# Nanobody substitutions at a helical surface of a bacterial nucleotidyltransferase domain-containing protein

The binder covers a mostly helical surface on a bacterial nucleotidyltransferase domain-containing protein, where aromatic and aliphatic side chains lie among acidic and other polar ones. All structures and outcomes here are computed, and none comes from measurement.

Target sequence: MKAQLVETLLDAIPACRAIYRFGSWGTDMQRPDSDIDLAVLPLQPLDPVYRWELAQTLASQAGRDVDLVDLLRASTVLRMQVVAHGERLYCADETETEQFEDVVFSSYARLNEERREILADVRHRGNIYGR

Starting nanobody (VHH, 118 residues): QVQLQESGGGLVQAGGSLRLSCAASGYTVSDRAHGWYRQAPGKEREFVAAIARNGETLYADSVKGRFTISRDNAKNTVYLQMNSLKPEDTAVYYCAAFDVLGGGYIYWGQGTQVTVSS

The predicted pose of the binder on its target:
Amino acid sequence: MKAQLVETLLDAIPACRAIYRFGSWGTDMQRPDSDIDLAVLPLQPLDPVYRWELAQTLASQAGRDVDLVDLLRASTVLRMQVVAHGERLYCADETETEQFEDVVFSSYARLNEERREILADVRHRGNIYGR
Amino acid sequence: QVQLQESGGGLVQAGGSLRLSCAASGYTVSDRAHGWYRQAPGKEREFVAAIARNGETLYADSVKGRFTISRDNAKNTVYLQMNSLKPEDTAVYYCAAFDVLGGGYIYWGQGTQVTVSS
């Protein structure tokens, strides 16, 4: 099943750079009714309708719900979830993909530093907004 | 070979209605998802509505409840019914067909102008 889904994604996304699985599907923690969580790193952001129809195509092939994430449109938090806790199923160029992952890690670390600074400021002053 | 021809655009007063048509040739409309997009001067093309191969629909928040996408397989045509039109709906409207299993190509029509006067 993984190989068929990867083949469909590669056919549907020209010059696809990477494909990830995340969530429990395809792991030892999988349940019989686990949704399939897939993420792609395309060369250009996918058209949202195209991604929507592609996810439905994959779901029909797999016989269960598919959540398809476009990593070029995803939030920093979601990118980190995929890169840190997912599995790379396909990679066109290992160096480029590692560079993408390094940027995700750096962006997530920066996000956490900003949160820590806000929380520290709140503790010191007792509020975030206008006290 | 694959061709999309939009029609039904024009000038209409605010609060009015128009129905856009997208006539397809070279394929069967039920074999692909379709979308309507629009582009106002100086803005990027934006999503309006879509219909999947299985008939499920999706709408941009700005048009939900006012616009309806549909298709007629016998006429090989996709429609956009636009009701309660507003000046901000003024744009060139484009029909798109999505060939996910055929190499990931998106086919575009030439566009039809919709102008909503206040």

Numbering is sequential along each chain and follows no antibody scheme. Target residues are always labelled as such; all others belong to the binder. Each step modifies the current lead, the best design so far.

## 1. T57W/L58Y

The binder bearing T57W/L58Y is predicted to underperform the starting design by a wide margin. In CDR2, L58 originally rests against target W52, which T57 only grazes. The variant cannot be placed reliably on the target. Two larger aromatic side chains may crowd the tryptophan, but their effects are not separated.

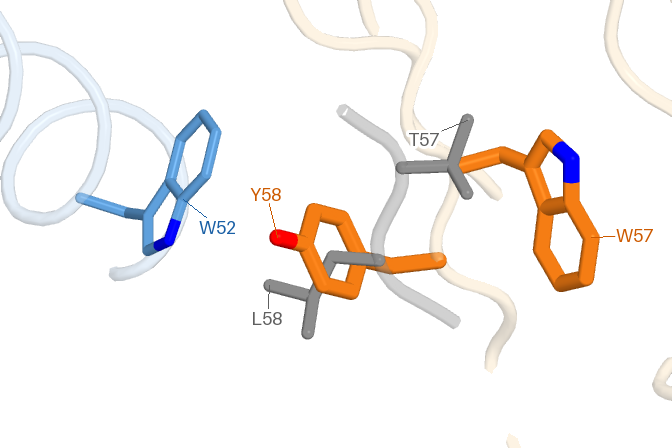
T57W/L58Y beside target W52, with old side chains in gray, new ones in orange and the target's residues in blue. The close-ups each come from a single predicted structure, whose polar contacts are dashed; the text follows the consensus of the predictions, so the two can differ.

## 2. N54S/F98H/Y105R

In the N54S/F98H/Y105R variant, the predicted hold on the target is weaker. Beforehand, F98 in CDR3 lies against target V49 and Y50, N54 in CDR2 brushes target Q56, and Y105 has no persistent partner. No dependable complex emerges afterwards. A polar histidine may suit the hydrophobic patch poorly, although either accompanying substitution could contribute.

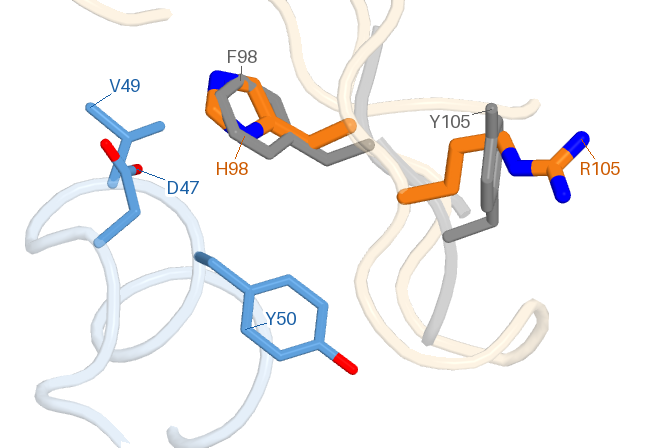
F98H and Y105R with target D47, V49 and Y50.

## 3. L101V

Compared with the current lead, the L101V variant is expected to bind more weakly. L101 in CDR3 leans on target T57, whereas the variant's placement is uncertain. Valine is shorter and branches nearer the backbone, so it may reach the threonine less easily or alter the loop's shape.

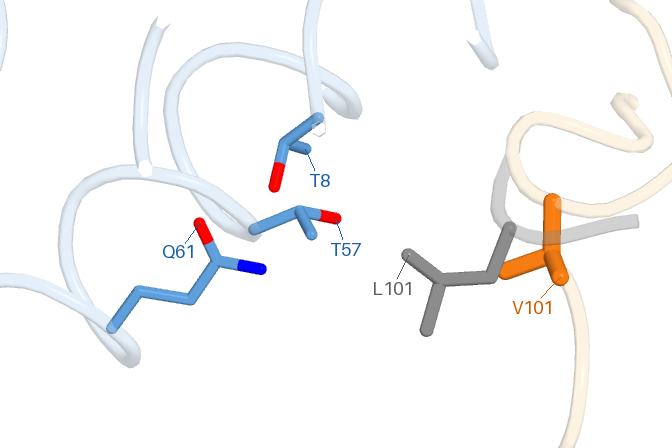
L101V with target T8, T57 and Q61.

## 4. R53P

The binder bearing R53P is predicted to fall far short of the current lead. R53 in CDR2 forms a salt bridge with target E53 and a hydrogen bond to target T57. Proline's side chain can supply neither, and the variant has no well-defined binding mode. This particular design may depend on those bonds, or on a backbone shape that proline restricts.

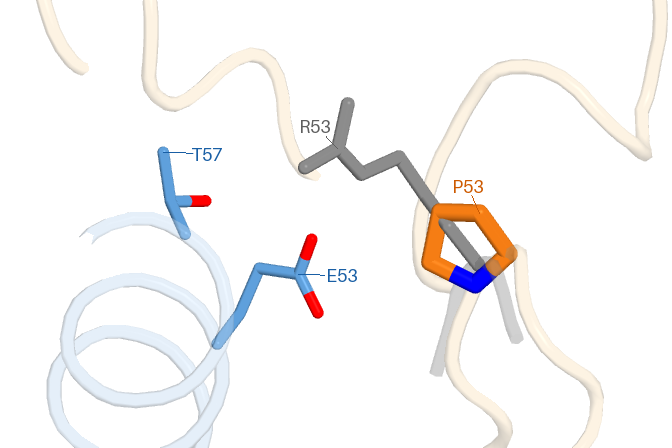
R53P with target E53 and T57.

## 5. L101I/G103R/G104R

In the L101I/G103R/G104R variant, the modelled hold is much weaker. In the lead's CDR3, L101 meets target T57, G103 skims target D11 and P14, and G104 skims target A12 and Y50. The new contacts cannot be assigned with confidence. Arginines could crowd this close approach or stiffen the loop, and isoleucine may share valine's drawback of early branching.

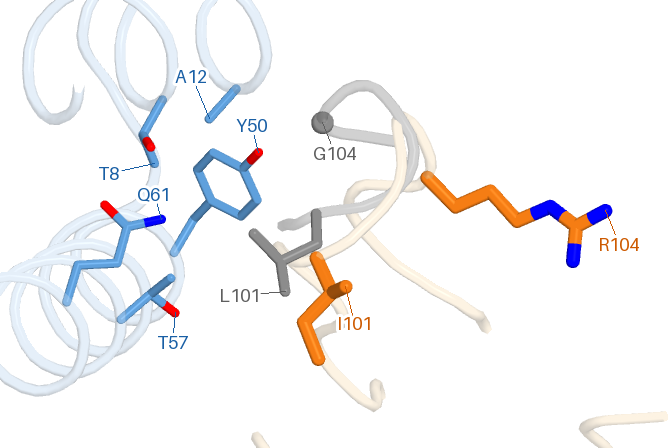
L101I and G104R with target T8, A12, Y50, T57 and Q61.

## 6. F98A

Against the current lead, the F98A variant is computed to bind far more weakly. Alanine removes the ring that covers target V49 and Y50, and no reliable complex remains. A methyl group probably offers too little hydrophobic surface for this patch. The starting design is still the lead.

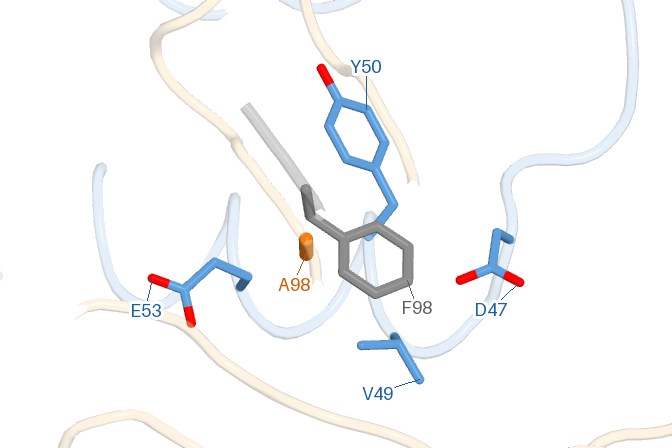
F98A with target D47, V49, Y50 and E53.

## 7. N54L

The binder bearing N54L is predicted to outperform the current lead and is carried forward. N54 only grazes target Q56, and the leucine makes no lasting contact. Neighbouring R53 gains a backbone hydrogen bond to target E53 while losing its bond to target T57. The loop may settle differently, but the contacts do not clearly explain the gain.

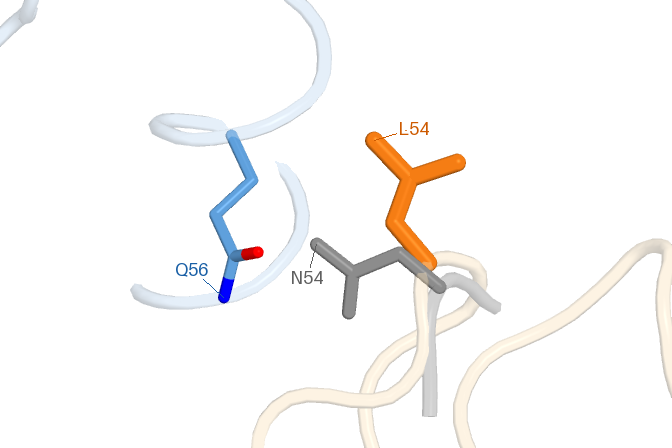
N54L with target Q56.

## 8. A52S/F98I/Y105S

In the A52S/F98I/Y105S variant, the predicted hold is much stronger, making it the new lead. S52 keeps alanine's contact with target W52 and adds a hydrogen bond to target Q56. I98 still covers target V49 and Y50 but drops phenylalanine's contact with target D47, and S105 now lightly touches target Y50.

Elsewhere, framework Y37 reaches target V49, V100 replaces L101 against target T57, and R53 reverses the hydrogen-bond exchange of step 7. A compact aliphatic side chain at position 98 may let the surfaces fit more closely, although no substitution is tested alone.

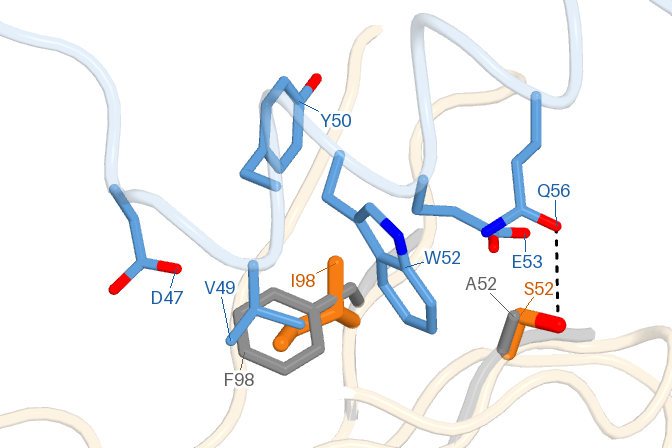
F98I and A52S with target D47, V49, Y50, W52, E53 and Q56.

## 9. D99R/G102N

Relative to the current lead, the D99R/G102N variant is expected to bind more tightly, and it takes over as lead. Position 99 remains in marginal contact with target Y50, and position 102 keeps its backbone hydrogen bond to target D11. L101 regains contact with target T57 as R53 loses its bond there. Replacing a negative charge with a positive one may suit this acidic surface, but no new salt bridge appears and the cause remains open.

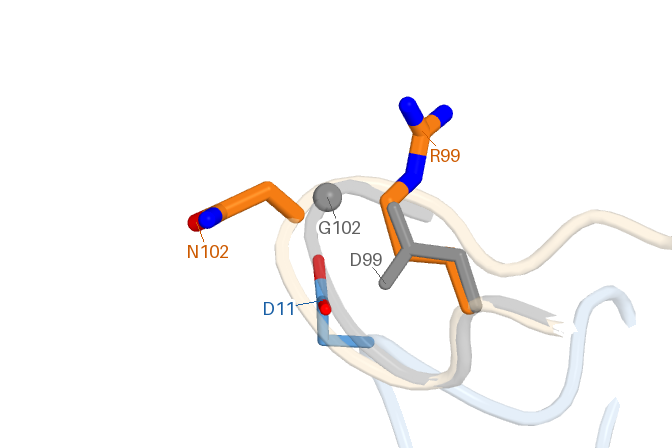
D99R/G102N with target D11.

## 10. A50S/S52H

The binder bearing A50S/S52H is predicted to perform far below the current lead. A50 sits against target V49 and W52, while S52 touches that tryptophan and bonds to target Q56. The variant finds no convincing position. Histidine may be too large for this spot, serine may bury a hydroxyl against nonpolar surface, or both.

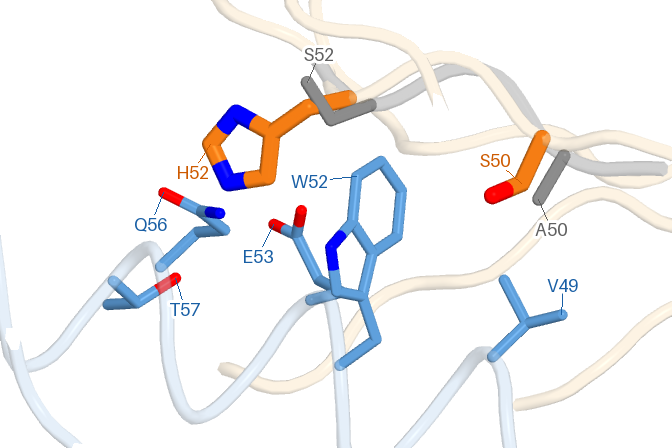
A50S/S52H with target V49, W52, E53, Q56 and T57.

## 11. R32Y/S52A

In the R32Y/S52A variant, the computed hold is essentially unchanged, so the lead is retained. Neither residue at position 32 in CDR1 engages the target consistently. A52 preserves the contact with target W52 but loses the hydrogen bond to target Q56. Unless R32Y compensates, that bond contributes little, which suggests that the gain in step 8 owes more to its other substitutions.

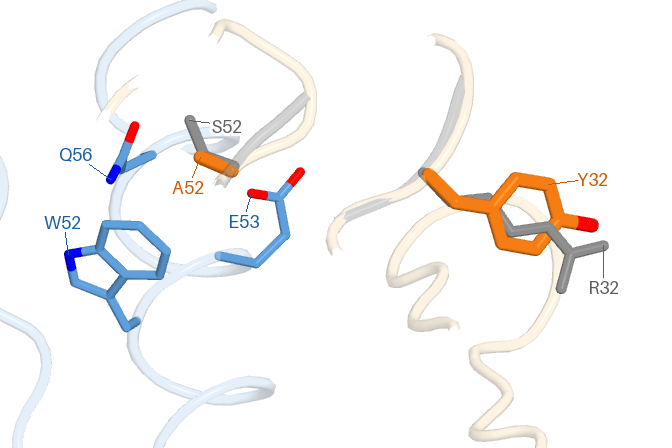
R32Y/S52A with target W52, E53 and Q56.

## 12. L54K/E56Q/S105H

The L54K/E56Q/S105H variant and the current lead are predicted to bind about equally, and the lead stands. K54 turns a glancing contact with target S60 into a hydrogen bond. Binder Q56 stays against target W52 and hydrogen-bonds to target Q56, while H105, like serine, just reaches target Y50. R53 also recovers its bond to target T57. These added bonds may merely replace equivalent ones with water.

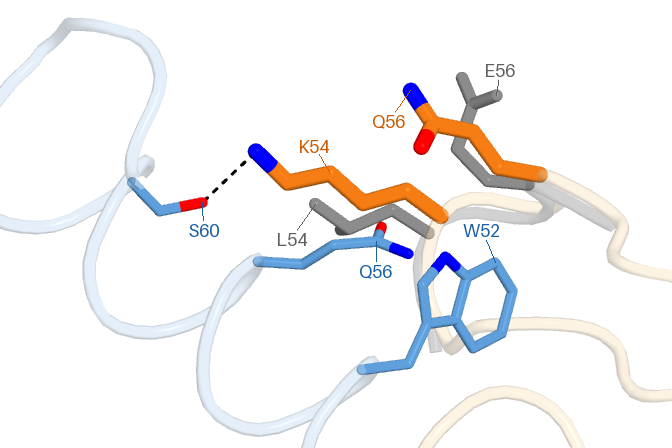
L54K and E56Q with target W52, Q56 and S60.

## 13. L54S

The binder bearing L54S is predicted to perform like the current lead and is not kept. The faint contact at position 54 shifts from target S60 to target Q56, and R53 again bonds to target T57. Since serine serves about as well as leucine here, the gain in step 7 may reflect removal of asparagine more than added hydrophobicity.

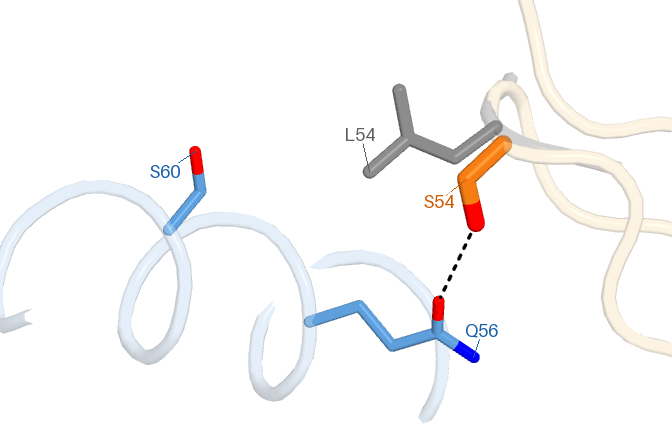
L54S with target Q56 and S60.

## 14. V100Y/I106Y

In the V100Y/I106Y variant, the modelled hold is far weaker. In CDR3, V100 nestles among target Y50, E53, L54 and T57; tyrosine retains only target Y50 and E53, hydrogen-bonding to the latter. Y106 adds a hydrogen bond to target D47 but loses isoleucine's contact with target Y50. A33 also separates from target E53, and Y37 loses both its bond and its packing with target D47. The larger rings appear to shift the binder, at a cost the new polar contacts do not repay.

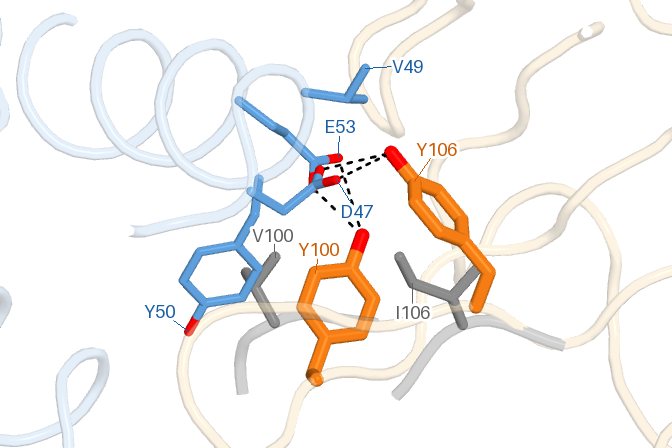
V100Y/I106Y with target D47, V49, Y50 and E53, the old binder superimposed on the new pose.

## 15. R53P

Set against the current lead, the R53P variant is expected to bind about as well, and the lead is unchanged. Proline trades the salt bridge with target E53 for packing against that residue, and S52 loses its bond to target Q56. The contrast with step 4 suggests that the substitutions adopted since then make the interface less dependent on R53.

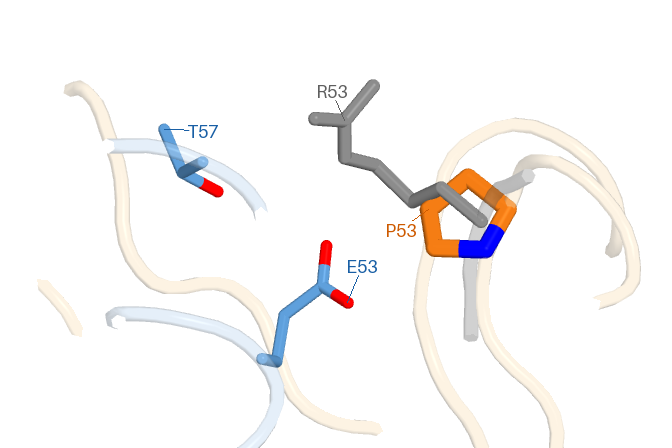
R53P with target E53 and T57.

## Final design and target preferences

The best design overall is the lead from step 9, which carries A52S/N54L/F98I/D99R/G102N/Y105S. It is predicted to bind far better than the start, with a confidently modelled interface.

Final sequence: QVQLQESGGGLVQAGGSLRLSCAASGYTVSDRAHGWYRQAPGKEREFVAAISRLGETLYADSVKGRFTISRDNAKNTVYLQMNSLKPEDTAVYYCAAIRVLNGGSIYWGQGTQVTVSS

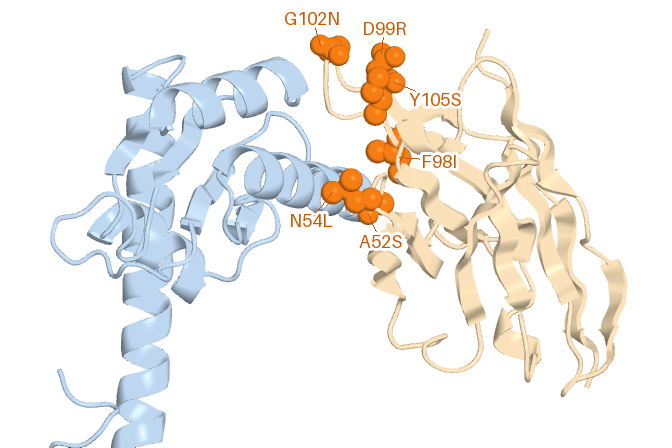
The whole final complex, with the target in pale blue, the binder in pale orange and side chains that differ from the start as orange spheres.

The predictions favor medium-sized aliphatic side chains in CDR3: I98 over target V49 and Y50, V100 among target Y50, E53, L54 and T57, L101 against target T57, and I106 beside target D47 and Y50. The backbone of N102 and G103 bonds to target D11. Around target W52, the favored arrangement has small residues, alanine at 50 and serine or alanine at 52, flanked by E56 and L58. Framework Y37 and F47 cover target V49, Y37 bonds to target D47, and A33 meets target E53, though these binder positions are never varied.

Position 54 tolerates leucine, serine or lysine in the improved design, and the salt bridge from R53 appears dispensable only in that improved setting. The predictions disfavor alanine at 98 and valine at 101, as well as combinations that add bulk at 50/52, 57/58, 100/106 or 103/104. Overall, they favor preserving close nonpolar fit over adding hydrogen bonds.